The surface that this minibinder covered on its target, a DUF4180 domain-containing protein from Bacillota, was largely helical: a patch of leucines and methionines bordered by arginines, lysines and glutamates.

Target sequence: MDYQIISSNDKKYLEIISSTTPMRSESDALELVSLCGENDTDLVMIHYAALSEDFFELKTKVAGDILQKLMNYRIKAVAVIPDEIIQKGRFRELALEMNKGPHFRMVASREEAEAWLLQ

Starting binder, 63 residues: GPPREDLLRFMMLVVNVLSDFPDDASPEQLQELVKLISELIEKFLKEEVSVEEVEKRFQEALQ

Predicted complex (target, then binder):
């Protein structure tokens, strides 16, 4: 995973920019959890380039498997996803429901993502 | 509001029902599912239904 640590407002988060093996399984979510532990944070921003195509196809169960693992380990995560991807098919309905909750959000703007993550 | 553990279970039930809903469902059938989700989230947040009741309702919707 290509990542950096961002410090702002006395908090820090992992920013996952890209991956040569984009996230597609709960194993990849566990790697992210381990990285959070190594850096003493439970806050994560995940960019679109770090997520596999299968993440956006609900029938593959990739999104469900990843999200469940992150939630079980109490990771607060936000994904920065182009709006045209967020609005596509059944993924749009998942995004709408997840965005109502406090654990995970999908937004098109990095600035919005950071603001929500650091609340 | 509901305990955190129940909130997590509820959110996973939503993910799973959307993932498991038949690929060949009509737009009208998907809209009915989305209406059911919206009704149940409102009731669940008011503690008017349990997460177990939500699971049962989603299992029925998949039949």
């Amino acid at each position: 995973m290509d990542y950096q640590i961002i410090s702002s407002n006395d908090k820090k988060y992992l920013e996952i920019i890209s991956s040569t093996t984009p996230m597609r399984s709960e194993s990849d979510a566990l790697e992210l959890v381990s990285l959070c532990g190594e850096n003493d944070t439970d806050l994560v921003m995940i960019h679109y380039a770090a997520l596999s195509e299968d993440f956006f196809e609900l029938k593959t169960k990739v999104a469900g498997d990843i999200l469940q693992k992150l939630m079980n380990y109490r990771i607060k995560a936000v994904a920065v996803i182009p709006d045209e991807i967020i609005q596509k098919g059944r993924f749009r309905e998942l995004a709408l429901e997840m965005n109502k909750g406090p654990h995970f959000r999908m937004v098109a703007s990095r600035e919005e993502a950071e603001a929500w993550l650091l609340q | 509001g509901p305990p955190r553990e129940d909130l997590l279970r509820f959110m996973m039930l939503v993910v799973n029902v959307l993932s498991d809903f038949p690929d060949d469902a009509s737009p009208e059938q998907l809209q009915e599912l989305v209406k059911l989700i919206s009704e149940l989230i409102e009731k669940f947040l008011k503690e008017e239904v349990s997460v177990e009741e939500v699971e049962k309702r989603f299992q029925e919707a998949l039949q």

The binder's first helix lay across target Leu58, Met71, Leu94 and Met98, while its second helix met target Glu93 and Glu97. All structures and binding outcomes described here were computed, not measured.

The first step made the substitution Leu30Glu in the second helix, where leucine only grazed target Arg90. It was predicted to boost binding greatly, and the variant became the running best. The glutamate formed a salt bridge with that arginine, probably a better match for its positive charge.

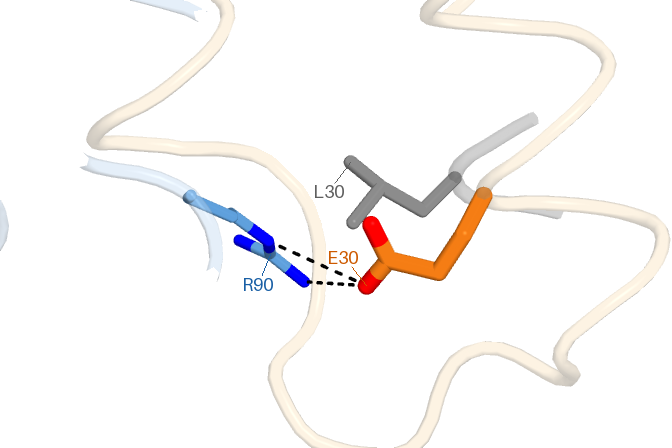
Leu30Glu beside target Arg90, with the old side chain in gray, the new one in orange and the target in blue. These views use one predicted model apiece and draw its polar contacts as dashes; the description keeps to bonds found in a majority of the models.

Step two, Met11Ser, shortened a first-helix residue that rested against target Met71, Met98 and His103. The change was predicted to be harmless but was not kept. Serine still reached both methionines, suggesting that a long side chain was dispensable here.

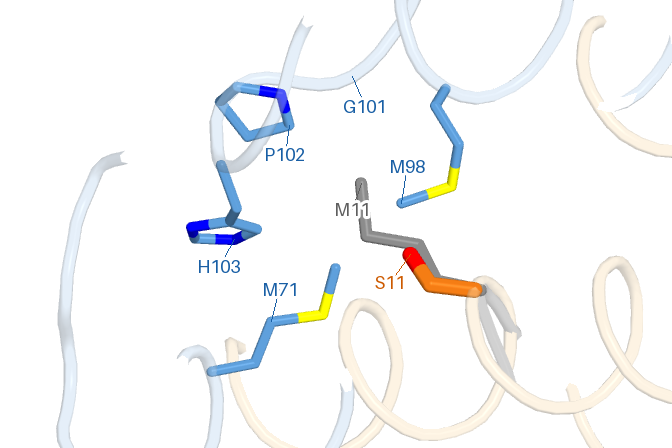
Met11Ser with target Met71, Met98 and His103.

Step three combined Leu8Phe, Leu18Asp and Ser19Asp in the first helix. Leu8 had touched target Met71 and His103. Leu18 had lain against target Glu93 and Leu94, its backbone hydrogen-bonded to Arg90, while Ser19 had met target Lys61 and hydrogen-bonded to the Leu58 backbone. The variant ranked far worse and was dropped. It could not be placed reliably on the target, so contacts offered no explanation.

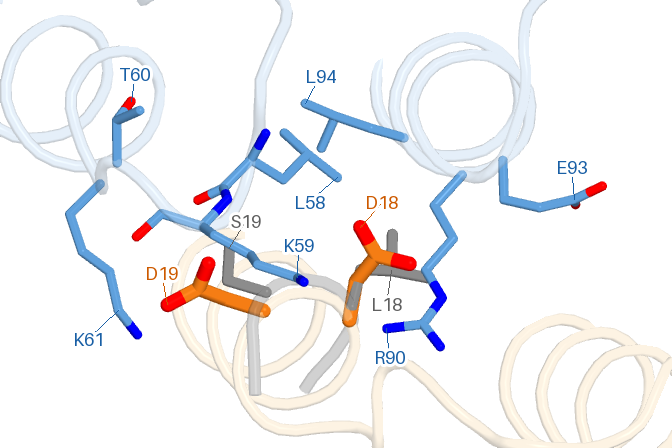
Leu18Asp and Ser19Asp, laid onto the earlier design's pose, near target Leu58, Lys61, Arg90 and Leu94.

In step four, Leu18Glu alone replaced the leucine beside target Glu93 and Leu94. This was predicted to diminish binding, so leucine stayed. The glutamate lay against target Glu97, probably trading nonpolar packing for repulsion between acids.

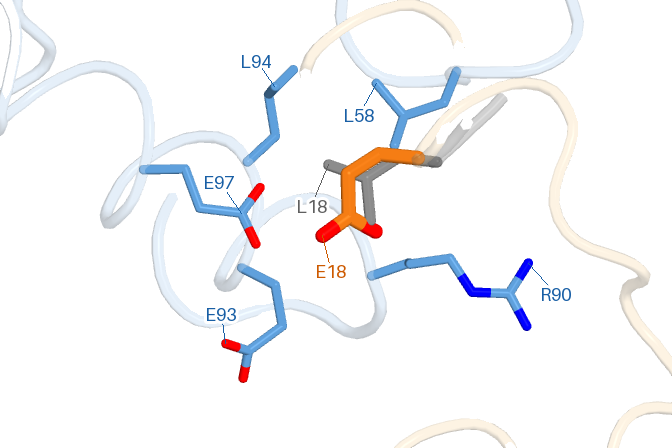
Leu18Glu among target Glu93, Leu94 and Glu97.

Step five, Leu8Val, trimmed the side chain touching target Met71 and His103. The variant ranked better and became the running best. Valine kept the methionine contact and may have fitted more comfortably, though the contacts gave no clear reason.

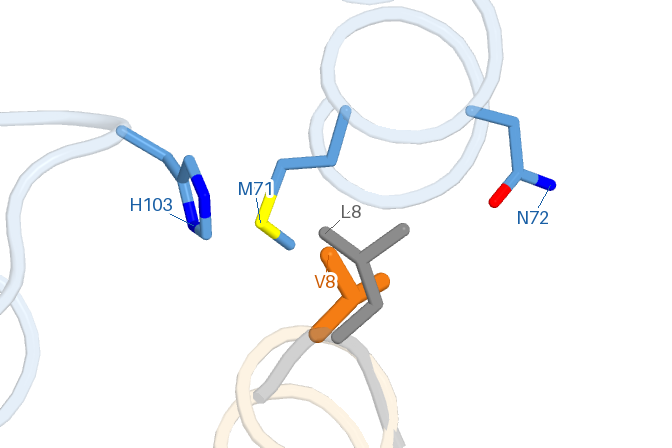
Leu8Val near target Met71, Asn72 and His103.

Leu7Lys, Val8Ile and Ser38Arg came together in step six. Leu7 had covered Pro102 and His103 in a target loop, Val8 had touched target Met71, and Ser38, in the second helix, had scarcely reached target Glu93 and Glu97. Predicted binding was about the same, and the running best stood. Arg38 formed a salt bridge with target Glu93, though near the like charge of Arg92. Ile8 retained target Met71, but Lys7 found no steady partner. Gains and losses may have cancelled.

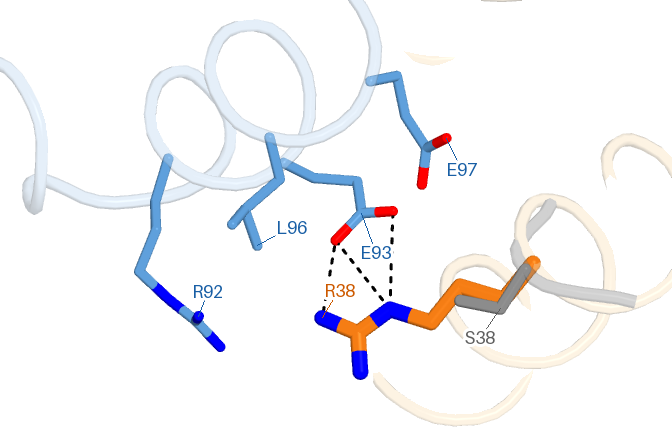
Ser38Arg with target Arg92, Glu93 and Glu97.

Step seven tried Leu7Trp, Leu18Asp and Ser19Gln, replacing residues that had met the target at Pro102 and His103, Glu93 and Leu94, and Leu58 and Lys61, respectively. The variant was predicted to bind far worse and was set aside. Trp7 spread over the target loop, Asp18 paired with target Arg90, and Gln19 hydrogen-bonded to target Lys59 and Lys61. However, binder Arg4 and Met11 lost contacts with target Met71, suggesting that the new interactions came with an unfavorable shift of the helix.

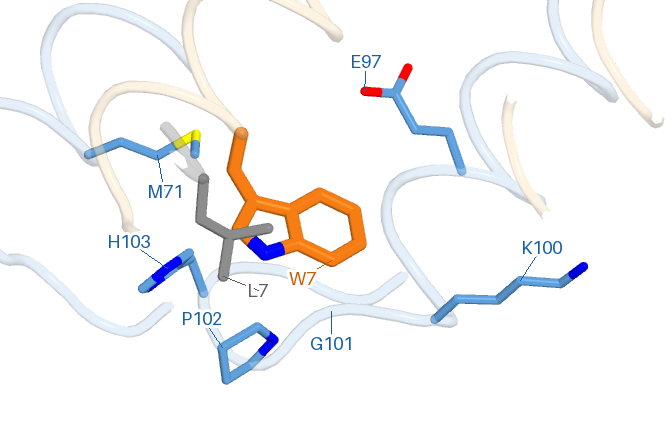
Leu7Trp beside target Lys100, Pro102 and His103.

Step eight brought Met11Asn, Val14Lys and Ser19Gln. The old residues had touched target Met71 and Met98, Glu97, and Leu58 and Lys61, respectively. The ranking hardly moved, and none was retained. Asn11 kept both methionine contacts, Lys14 formed a salt bridge with target Glu97, and Gln19 hydrogen-bonded to the backbone of target Gly64. Binder Leu7 came away from the target loop, perhaps offsetting any gain.

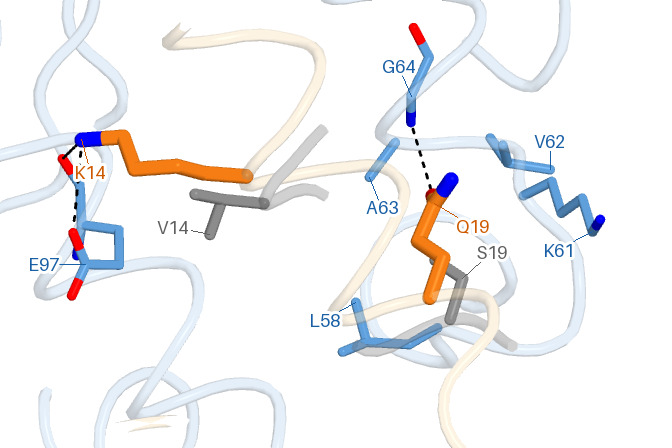
Ser19Gln and Val14Lys with target Leu58, Lys61, Gly64 and Glu97.

In step nine, Met11Val and Ser19Tyr altered the residues facing target Met71 and Leu58, while Pro22Asp replaced a binder loop residue whose backbone hydrogen-bonded to target Arg90. Together they were predicted to be very harmful and were discarded. No dependable bound arrangement emerged, leaving the cause unresolved.

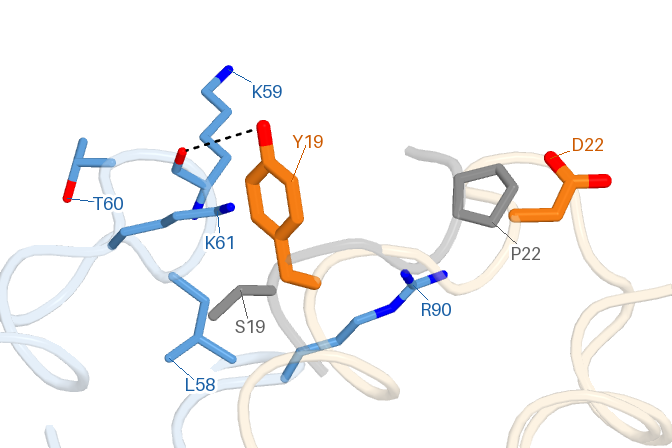
Ser19Tyr and Pro22Asp near target Leu58, Lys61 and Arg90.

Step ten, Val15Asp, changed a first-helix residue seated on target Leu94. It ranked far worse, and valine remained. Aspartate made only glancing contact with that leucine and its surroundings, and binder Ser19 lost its hydrogen bond to target Leu58. The likely cost was stripping water from a charged group at a nonpolar site.

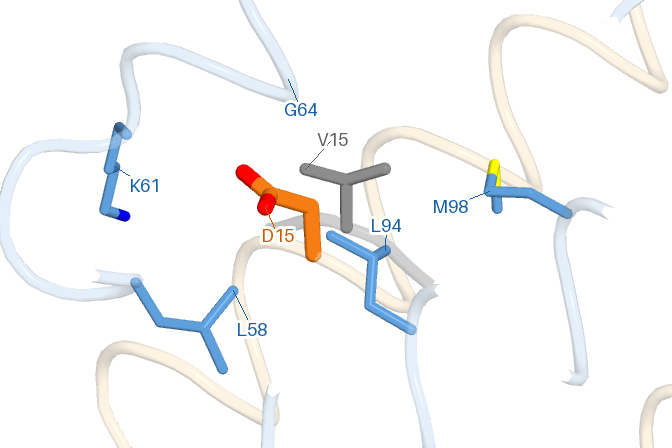
Val15Asp among target Leu58, Leu94 and Met98.

Step eleven tested Ser38Arg by itself, at the serine that just brushed target Glu93 and Glu97. The substitution was predicted to be helpful and joined the running best. Arginine's reach and charge allowed a salt bridge with target Glu93, the probable source of the gain. Its companions in step six had apparently masked this benefit.

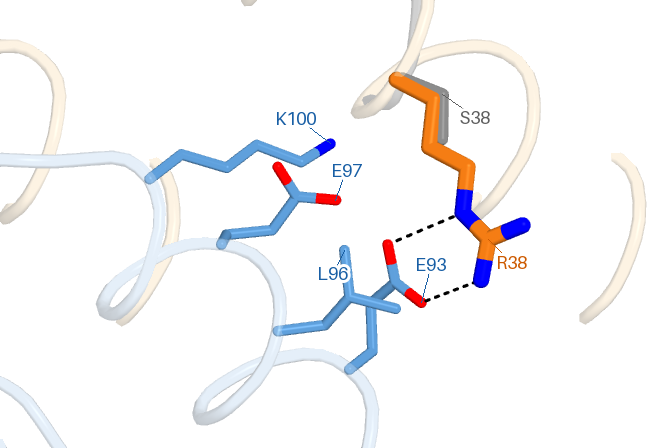
Ser38Arg beside target Glu93, Leu96 and Glu97.

Step twelve combined Arg4Asn, Val8Glu and Ser19Met. Arg4, early in the first helix, had hydrogen-bonded to the backbone of target Met71 and lain against Arg74 and His103. Val8 had touched target Met71 and His103, and Ser19 target Leu58 and Lys61. Predicted binding diminished sharply, and the variant was dropped. Asn4 had no lasting contact, Glu8 formed a salt bridge with target Arg74, and Met19 packed without serine's hydrogen bond. Lost hydrogen bonds and a charge against methionine could both have contributed.

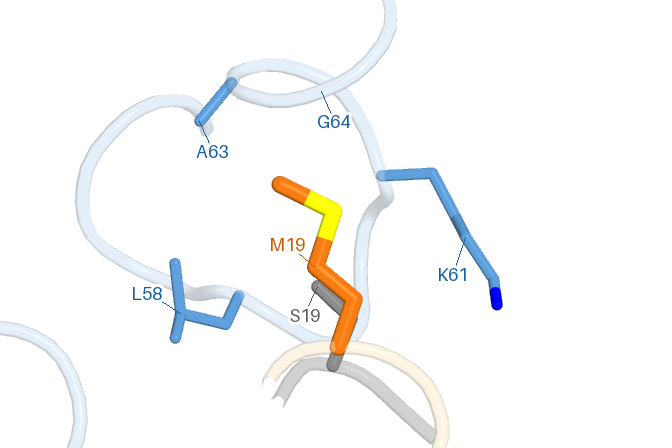
Ser19Met with target Leu58, Lys61 and Gly64.

Arg4Tyr, Leu7Lys and Val15Ala followed in step thirteen, at residues that had met target Met71 and Arg74, Pro102 and His103, and Leu94, respectively. This variant ranked worse and was not kept. Tyr4 preserved the hydrogen bond to target Met71, but Lys7 and Ala15 hardly reached the target, so reduced nonpolar packing was a plausible cause.

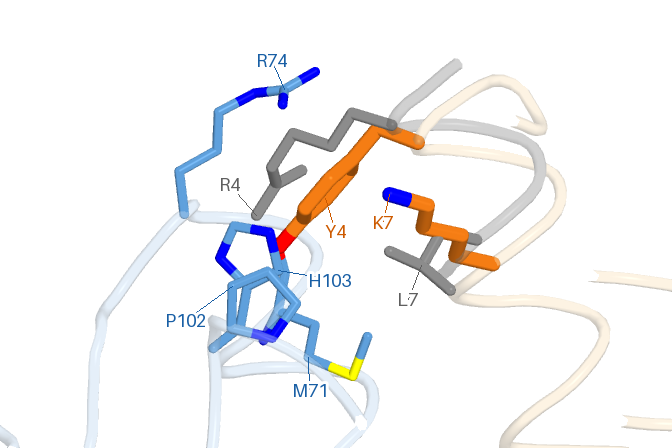
Arg4Tyr and Leu7Lys near target Met71, Arg74, Pro102 and His103.

Step fourteen introduced Arg4Asp, Val8Ile and Ile41His. Arg4 had hydrogen-bonded to target Met71 beside Arg74, Val8 had touched target Met71 and His103, and Ile41, in the second helix, had leaned on target Lys100. The variant was predicted to bind better and became the running best. Asp4 formed a salt bridge with target Arg74 and a hydrogen bond with His103. Ile8 added packing against target Arg74, and His41 hydrogen-bonded to target Glu97 while still touching Lys100. Turning repulsion into attraction at position 4 may have helped, but no substitution was isolated.

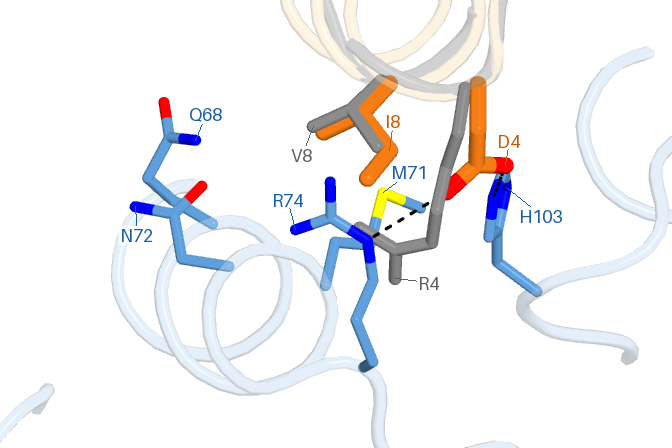
Val8Ile and Arg4Asp with target Met71, Arg74 and His103.

Step fifteen tried Met11Leu, Ser19Gly and Pro27Glu. Met11 had touched target Met71, Glu97 and Met98, Ser19 had met target Leu58 and Lys61, and Pro27, in the second helix, had no regular partner. The set was predicted to be harmless but was not adopted. Leu11 kept the methionine contacts, Gly19 only skimmed the target, and Glu27 stayed free. New packing by binder Met12 and Leu18 may have compensated for the missing serine.

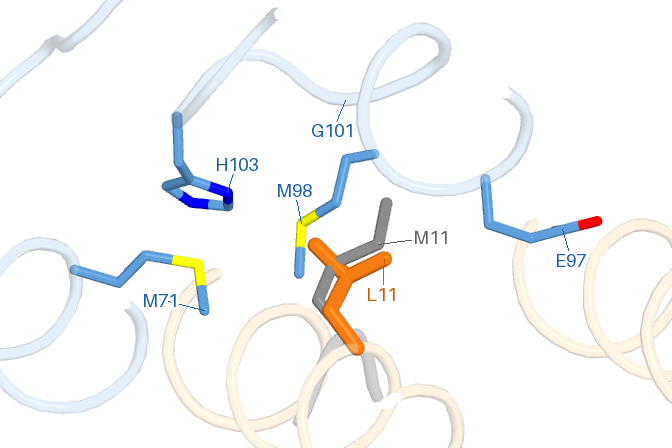
Met11Leu among target Met71, Glu97 and Met98.

Step sixteen, Glu30Asp, shortened the acid paired with target Arg90. It ranked about the same, so glutamate stayed. Although binder Leu18 lost its backbone hydrogen bond to that arginine, the salt bridge survived, suggesting that charge mattered more than length.

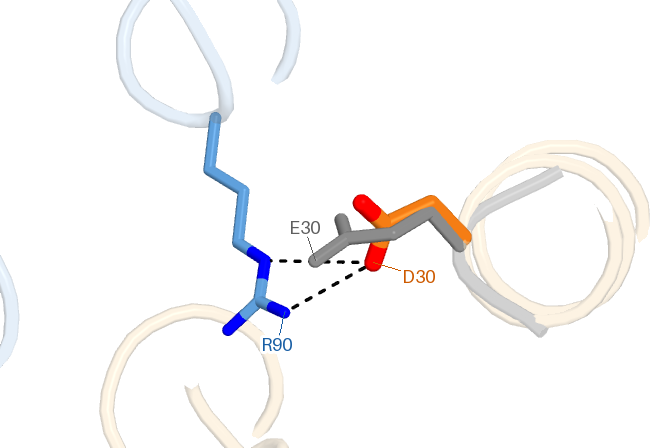
Glu30Asp beside target Arg90.

The best design overall came from step fourteen and carried Arg4Asp, Leu8Ile, Leu30Glu, Ser38Arg and Ile41His relative to the start. It was predicted to bind far better than the start, with a confidently modelled interface.

Final sequence: GPPDEDLIRFMMLVVNVLSDFPDDASPEQEQELVKLIRELHEKFLKEEVSVEEVEKRFQEALQ

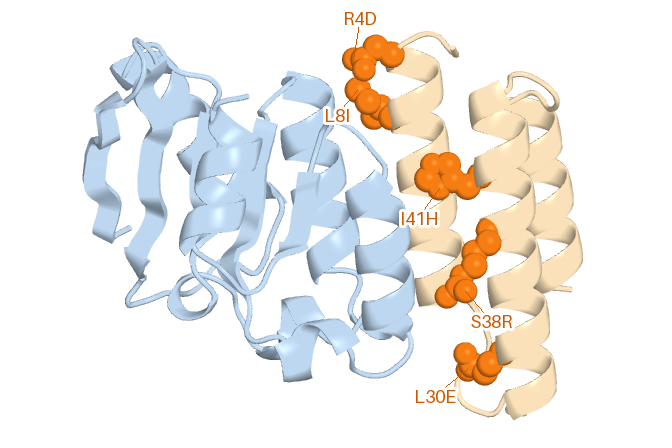
The final complex, with the target in pale blue, the binder in pale orange and side chains that differ from the start as orange spheres.

Against this target, the predictions favored a nonpolar center on the binder's first helix: Leu7 on target Pro102 and His103, valine or isoleucine at position 8 on target Met71, and Val15 and Leu18 on target Leu94. Around it they favored complementary charges, most clearly an acid at position 30 for target Arg90 and arginine at position 38 for target Glu93. Binder Asp4 and His41, facing target Arg74 and Glu97, were supported only as a set with Ile8. Position 11 accepted several side chains.

The clearest things to avoid were acids at binder positions 15 and 18. Lysine at position 7 lost the loop contacts, and no variant lacking Ser19 ranked better, though both observations came from combined substitutions. Added salt bridges seemed to pay only when the central packing stayed in place.